The binder in this run covers a mixed surface on a bacterial DNA polymerase beta domain protein. On one side, a target helix presents hydrophobic side chains among charged ones. Beside it, strands and loops offer a cluster of aspartates and more nonpolar surface. The binder is a 66-residue miniprotein with three helices, and the first two make most of the contacts.

The target sequence is: MTSADVIDAIGKRLARAAPPNSRVVLFGSHARGTADPSSDYDVLVIEPNVASPIRESVRLRDALDELDVPIDVVVIDEAKAARRGVVSGTMVEQALREGRLLAST

The starting binder is: MNTEEEIRDFKRMFRDRALWIKSMGFSREEFERRVAKLASKFLTLADDEEQAEQLEKAIREIVREV

The two are predicted to dock like this:
């Protein structure tokens, strides 16, 4: 699969797995266009409410298992996205600033 | 939600990713650097200091194993 095919599949699969009113954001080297063959795909998923960010991150990453490429999924809720998205130097701020929106549910 | 279950699920996922990085054939130094970078992404998931310590312990155990 090409990188473009992987990115498309990530967006489609996570749109099916995430609850309504979620956003799926690609960030990191693939979003910047600086990725090399060893680079993973970095994905931030913002959900309206999240009971367990750890378990939800694992659940969404498992939904991508068939792609057979290294993908890291981090899940946060909207409140945390708002708080951390304005704090320079955080992963969330970086993702919201330079990320590529793949899906909105 | 049982914290033990959360950490167990995390360890399964993180171990799979660490093994994938290992399979790339990097030096031990480069492997550890890449796994530390991976770890930093997931430490943001911790809700409090106790959970952060549990995630850090799990990560150290996996790095030692791999």
């Amino acid at each position: 699969m090409t990188s473009a095919d992987v990115i498309d599949a990530i967006g489609k699969r996570l749109a099916r797995a995430a609850p309504p009113n979620s956003r799926v954001v690609l960030f990191g080297s693939h979003a910047r266009g600086t990725a090399d063959p060893s680079s993973d795909y970095d994905v931030l998923v913002i959900e309206p409410n999240v009971a367990s960010p750890i378990r939800e991150s694992v659940r969404l990453r498992d939904a991508l298992d068939e792609l057979d490429v290294p993908i890291d999924v981090v899940v946060i809720d909207e409140a945390k996205a708002a708080r951390r998205g304005v704090v320079s130097g955080t992963m969330v701020e970086q993702a919201l600033r330079e990320g590529r929106l793949l899906a909105s549910t | 939600m049982n914290t033990e279950e959360e950490i167990r699920d995390f360890k399964r996922m993180f171990r799979d990713r660490a093994l994938w990085i290992k399979s790339m054939g990097f030096s031990r130094e480069e492997f550890e650097r890449r796994v530390a970078k991976l770890a930093s992404k997931f430490l943001t998931l911790a809700d409090d200091e106790e959970q952060a310590e549990q995630l850090e312990k799990a990560i150290r155990e996996i790095v030692r194993e791999v």

Every effect described here rests on how a prediction model rates the interface, so structures and outcomes alike are computed rather than measured. Each round makes one or more replacements in the template, meaning the best design so far.

What happens with R17A/L55A? Binder Arg17, in the first helix, forms salt bridges with target Asp40 and Asp72, touches Pro70 and sits near the like-charged Arg61. Binder Leu55, in the third helix, rests on target Ile54. The variant is a far poorer predicted binder, and the model cannot place it with confidence. Stripping two separate contact points may be too much, though their shares of the loss are unclear.

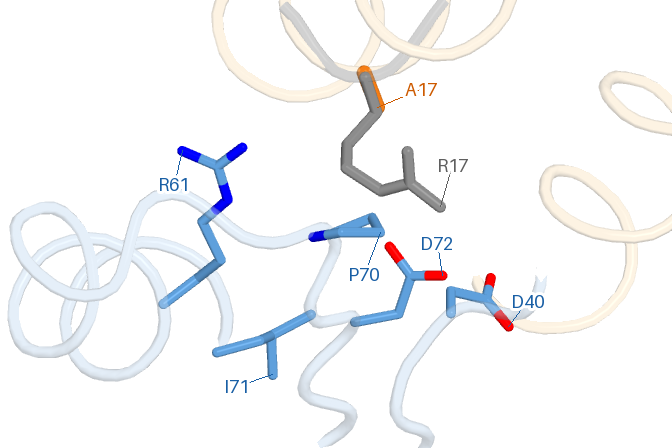
R17A laid onto the template's pose near target Asp40, Arg61 and Asp72, with the old side chain gray, the new one orange and target residues blue. Each close-up shows one of several predicted models, with close polar atoms joined by dashes; the description keeps to bonds found in a majority of the models.

How does W20I fare? Binder Trp20, in the first helix, lies against target Pro70. Predicted binding is greatly reduced. Isoleucine only grazes target Arg61 and Pro70, and binder Phe42 and Leu45 lose contacts too, although Phe10 reaches target Ile54. The broad indole ring probably helps seat the whole binder.

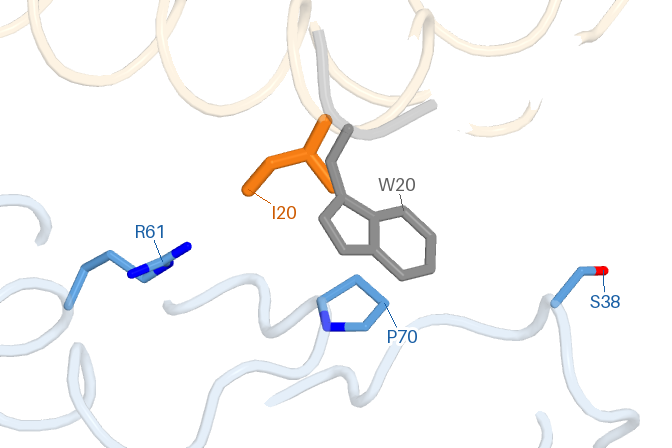
W20I beside target Ser38, Arg61 and Pro70.

What comes of the aromatic pair R17F/R34Y? Binder Arg17 pairs with the target aspartates, while Arg34, in the second helix, hydrogen bonds to target Ser38. The calculation strongly disfavors this design and finds no reliable pose. Phenylalanine cannot answer the aspartates' charge, which is a plausible cause, but the second replacement may also contribute.

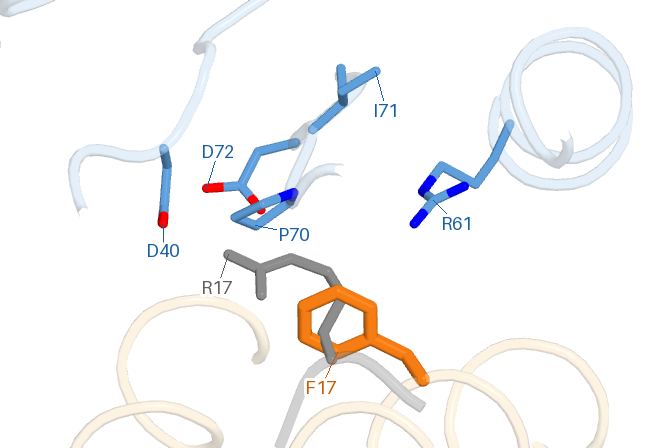
R17F with target Asp40, Arg61, Pro70 and Asp72.

What does A46W do in the loop after the second helix? Binder Ala46 only brushes target Lys80. The variant underperforms in silico. The tryptophan makes a backbone hydrogen bond with target Arg84, but the pose shifts and binder Glu6 loses its hold on target Ser52 and Arg55. Making room for the ring seems to cost more than the new bond returns.

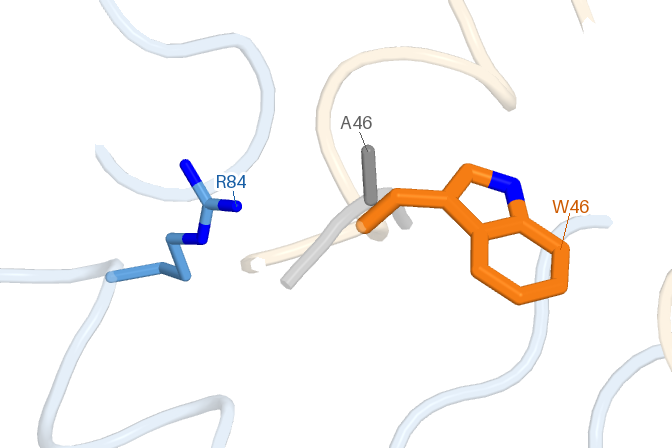
A46W near target Arg84, with the old binder laid onto the new pose.

How does the model treat E6Q? Binder Glu6, early in the first helix, hydrogen bonds to target Ser52 and leans on Arg55. Predicted binding is reduced. Glutamine keeps the hydrogen bond but settles against target Ile54 instead. A negative charge probably suits the neighborhood of target Arg55 better than a neutral amide does.

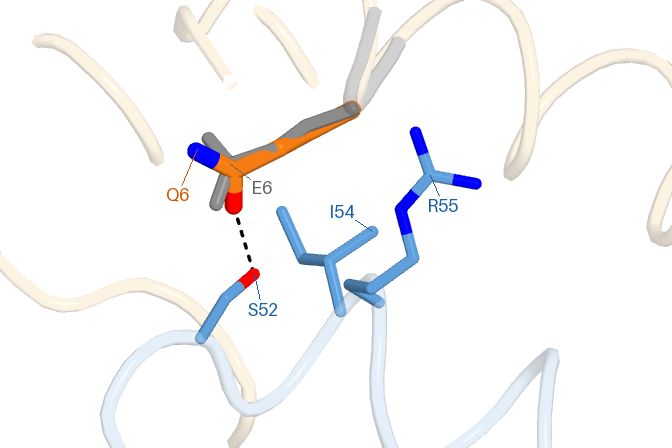
E6Q among target Ser52, Ile54 and Arg55.

What about R12I/D16E, both in the first helix? Binder Arg12 forms a salt bridge with target Asp62, while Asp16 has no lasting partner. By the model, this design is less likely to bind. Binder Glu16 reaches target Arg61, but Ile12 makes no stable contact. The new salt bridge may not make up for the lost one, although neither replacement is tested alone.

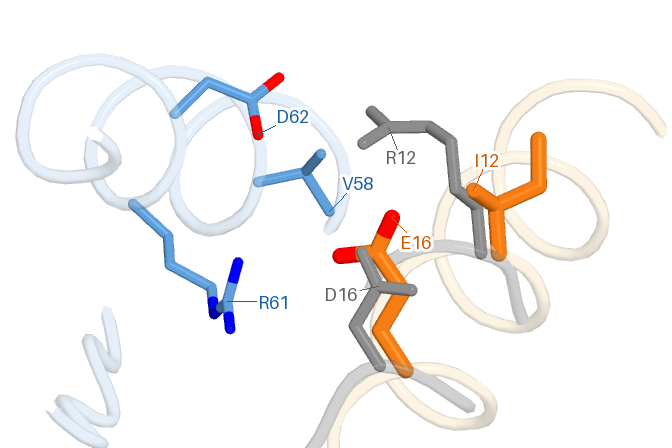
R12I/D16E with target Val58, Arg61 and Asp62.

Where does M1Y/R17H lead? Binder Met1 touches target Ser52 and Arg55, and binder Arg17 bridges target Asp40 and Asp72. The result is a poorer predicted binder. The tyrosine lies on target Ala51 and Ser52. The histidine hydrogen bonds to target Asp40 and touches Pro70 and Asp72, but forms no salt bridge, and binder Lys41 loses its own to Asp40. A mostly neutral histidine looks like only a partial substitute for arginine, with the tyrosine's effect unresolved.

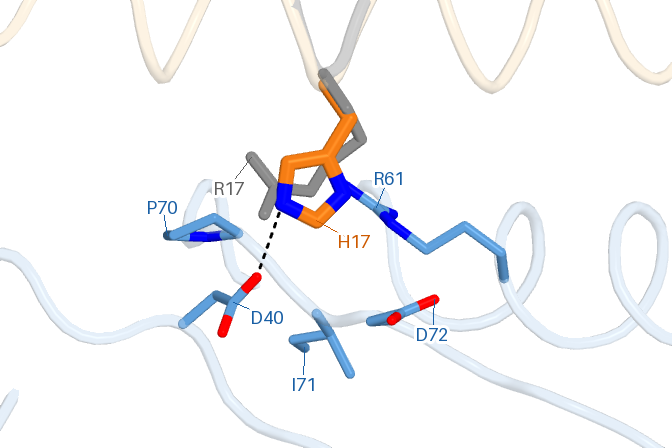
R17H facing target Asp40, Pro70 and Asp72.

What is the effect of R12H/F42I? Binder Arg12 pairs with target Asp62, and binder Phe42, in the second helix, covers target Asp72 and Val74. Predicted binding falls sharply, and no dependable pose emerges. Giving up a positive charge and a flat ring together may loosen both helices at once.

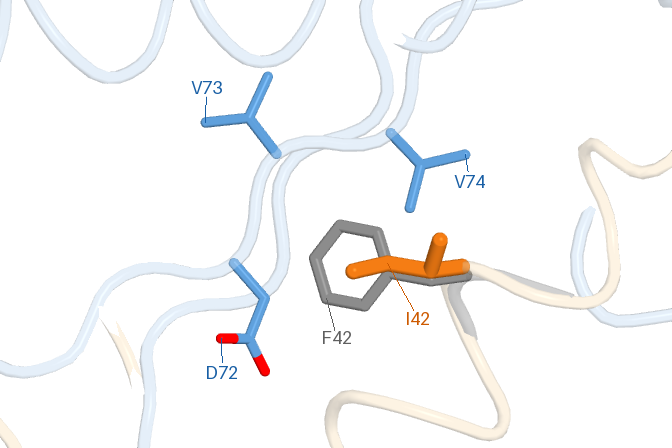
F42I by target Asp72, Val73 and Val74.

How does E5F/F10V play out in the first helix? Binder Glu5 forms a salt bridge with target Arg55, while binder Phe10 lightly touches target Ile54 and Val58. The pair underperforms by a wide margin in silico. The valine does contact Ile54, but the new phenylalanine hardly meets Arg55, and binder Arg12 loses its bridge to target Asp62. Lost charge pairing along the target helix is a likely explanation.

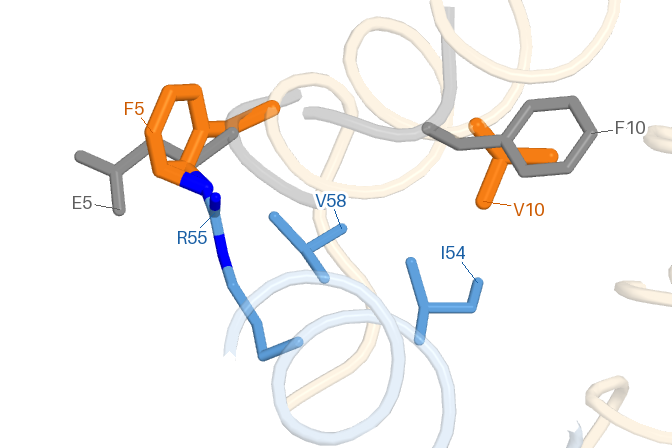
E5F/F10V opposite target Ile54, Arg55 and Val58.

What does L55A do by itself? Binder Leu55 sits against target Ile54. Predicted binding is reduced. Alanine scarcely reaches Ile54, and binder Phe42 comes away from target Asp72 and Val74, so the leucine may support packing beyond its own contact. The loss is smaller than with R17A/L55A, which suggests that removing Arg17 adds a cost of its own.

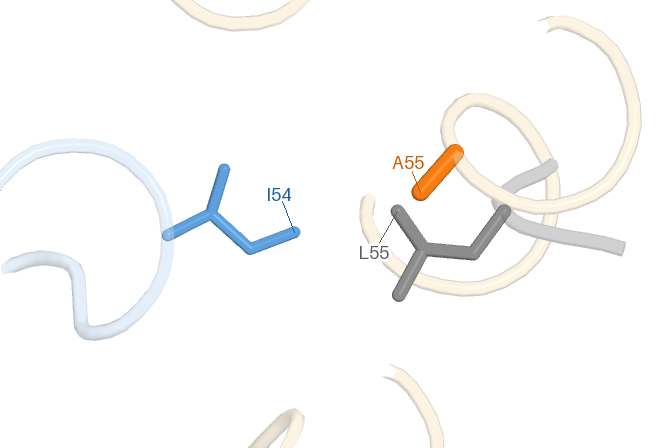
L55A next to target Ile54.

What difference does the added hydroxyl of F42Y make? Binder Phe42 lies over Asp72 and Val74 on a target strand. The variant is a better predicted binder and becomes the template. Tyrosine stays against Asp72 and now hydrogen bonds to it, while binder Leu45 gains contact with target Ser57. The likely advantage is a ring that still packs while offering the carboxylate a polar partner.

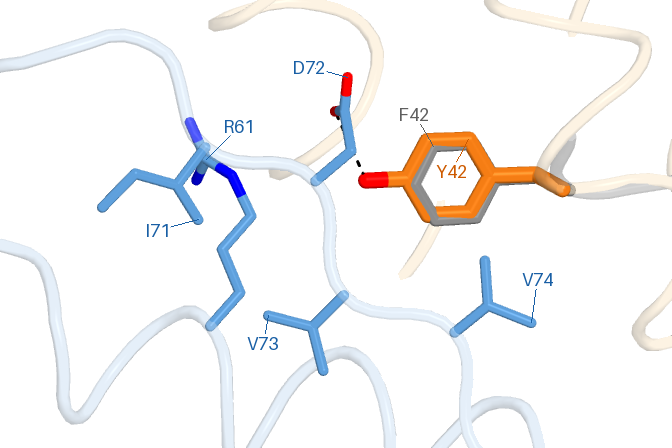
F42Y with target Arg61, Asp72, Val73 and Val74.

How does this template respond to W20M/K41Y? Binder Trp20 touches target Val69 and Pro70. Binder Lys41, in the second helix, bridges target Asp40, Asp42 and Asp72 and contacts Met91. The calculation disfavors the change. Methionine keeps the tryptophan's partners, and the new tyrosine hydrogen bonds to target Asp42 and meets Phe27, Val74 and Met91. However, the lysine's salt bridges vanish and binder Tyr42 lets go of target Asp72. Extra packing seems a poor exchange for charge in this acidic cluster.

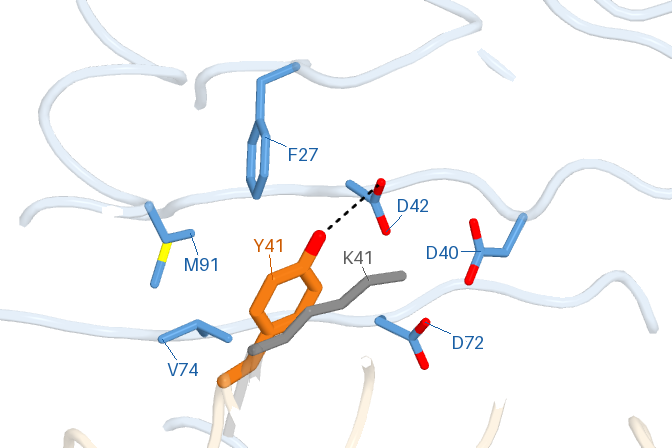
K41Y among target Phe27, Asp40, Asp42, Asp72 and Met91.

What follows from L45P at the end of the second helix? Binder Leu45 nestles among target Pro53, Ile54, Ser57 and Val74. The model rates the variant less likely to bind. Proline keeps Pro53 and Val74 and adds a backbone hydrogen bond with target Lys80, but no longer reaches Ile54 or Ser57. Leucine's length probably lets it span the target's helix and strand more fully.

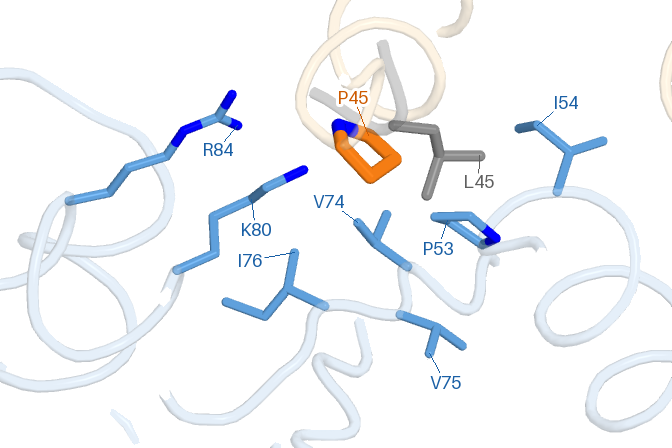
L45P near target Pro53, Ile54, Val74 and Lys80.

What if L38R adds a positive charge to the second helix? Binder Leu38 makes only glancing contact with target Asp72. Predicted binding is greatly reduced. The arginine presses against target Asp40 and Asp72 without forming a salt bridge, and binder Arg17 loses its bridge to Asp40. The newcomer may crowd a site that binder Arg17 and Lys41 already serve.

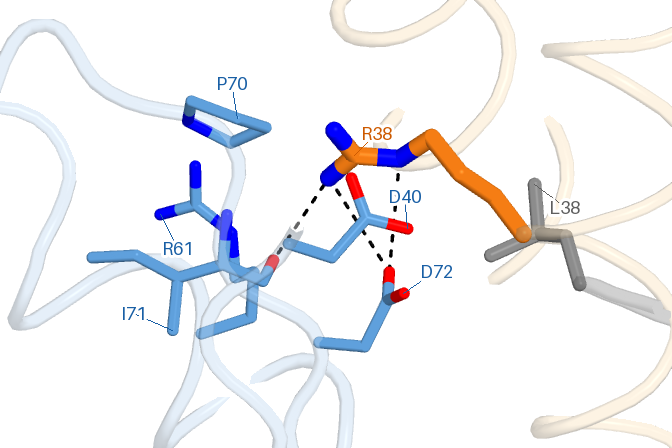
L38R beside target Asp40, Arg61 and Asp72.

What does N2F/D16R bring? Neither binder Asn2, in the opening loop, nor Asp16 has a steady target contact. The pair outperforms the template in silico, and both replacements are carried forward. The phenylalanine settles on target Ile54, and the arginine bridges target Asp62 and Asp65. Binder Arg17 also ceases to sit near target Arg61. Added hydrophobic cover, new charge pairs or eased repulsion could each be responsible.

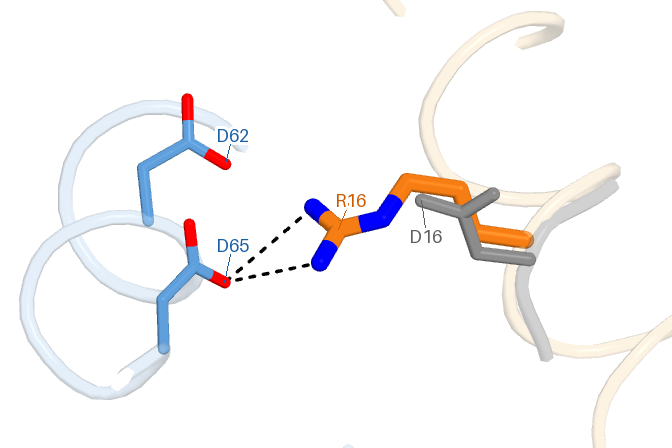
D16R with target Asp62 and Asp65.

How does M24Q/E53Q compare? In this template, neither binder Met24 in the first helix nor Glu53 in the third touches the target consistently. Predicted binding is essentially unchanged, and the template stays. Neither glutamine finds a partner, as might be expected for positions outside the working interface.

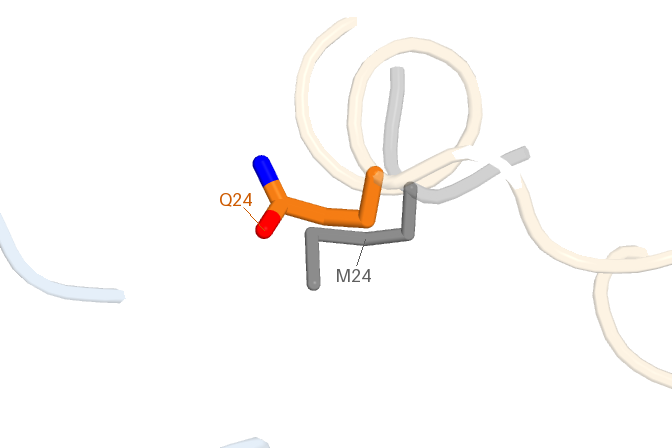
M24Q, with no target residue close enough to draw.

What results from R16D/L38V? Binder Arg16 bridges target Asp62 and Asp65, while binder Leu38 skims target Asp72. The calculation favors this design, which becomes the template. The restored aspartate has no stable contact, and valine only brushes target Asp40 and Asp72. Binder Met13 and Arg17 return to target Arg61. These contacts do not readily explain the gain, though a smaller residue at position 38 might leave its neighbors more room.

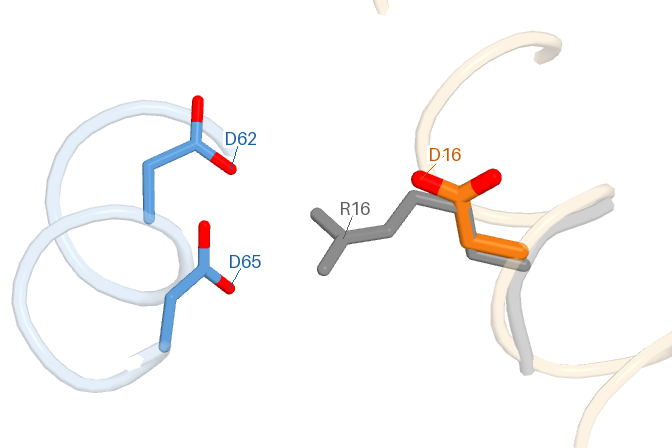
R16D opposite target Asp62 and Asp65.

What does D16R do alone, with Val38 in place? Binder Asp16 again has no regular partner. Predicted binding is about the same, so the template keeps its aspartate. The bridges to target Asp62 and Asp65 return, while binder Arg17 leaves target Arg61 and binder Lys41 leaves target Met91. Since this swap matters little here, L38V probably drives the previous round's gain. N2F may likewise explain the gain with N2F/D16R, though that is a different background.

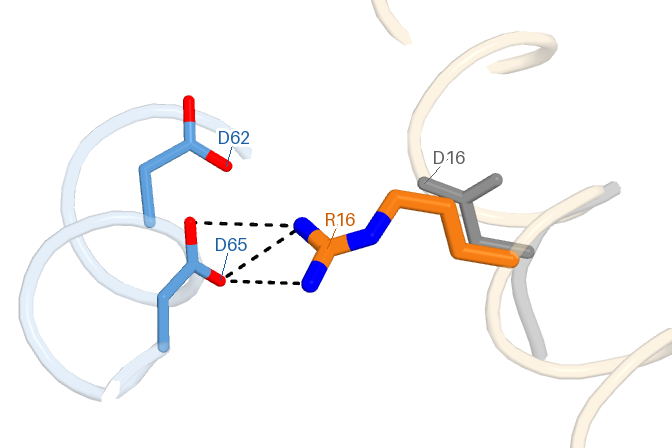
D16R alongside target Asp62 and Asp65.

The best design overall carries N2F/L38V/F42Y. It is a far better predicted binder than the start, and its interface is modelled with confidence.

Its sequence is: MFTEEEIRDFKRMFRDRALWIKSMGFSREEFERRVAKVASKYLTLADDEEQAEQLEKAIREIVREV

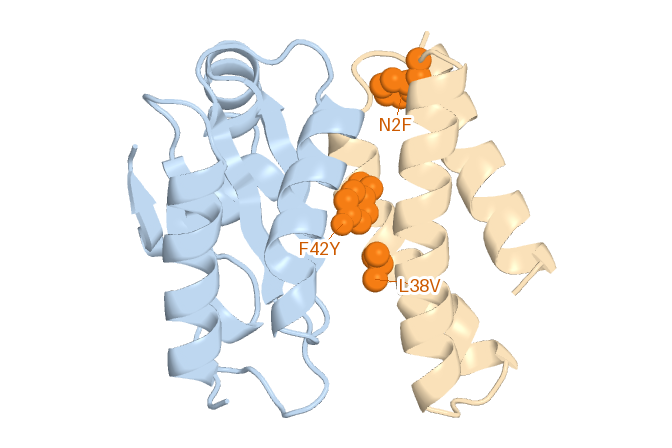
The whole final complex, with the target pale blue, the binder pale orange and side chains that differ from the start as orange spheres.

The predictions favor a binder that meets the target's Asp40, Asp42 and Asp72 with well-placed positive charges, here Arg17 and Lys41. Next to them, position 42 does best with tyrosine, whose ring packs on the target strand and whose hydroxyl can bond to Asp72 and the Val73 backbone. Binder position 38 appears to prefer a compact, uncharged residue such as valine.

Along the target helix, the favored pattern is hydrophobic cover bordered by complementary charges. Binder Phe2, Phe10 and Leu45 gather around target Ile54, and binder Leu55 is worth keeping as well. Acidic residues at binder positions 5 and 6 suit target Arg55 and Ser52, and binder Arg12 pairs with target Asp62. Farther along, binder Trp20 gives target Pro70 a broad ring to rest on.

The calculations argue against shrinking the hydrophobic residues at binder positions 20, 45 and 55, adding tryptophan at 46, or pushing another arginine into the acidic cluster from 38. They also show that a new contact is no guarantee, since even added salt bridges from position 16 leave predicted binding about where it was.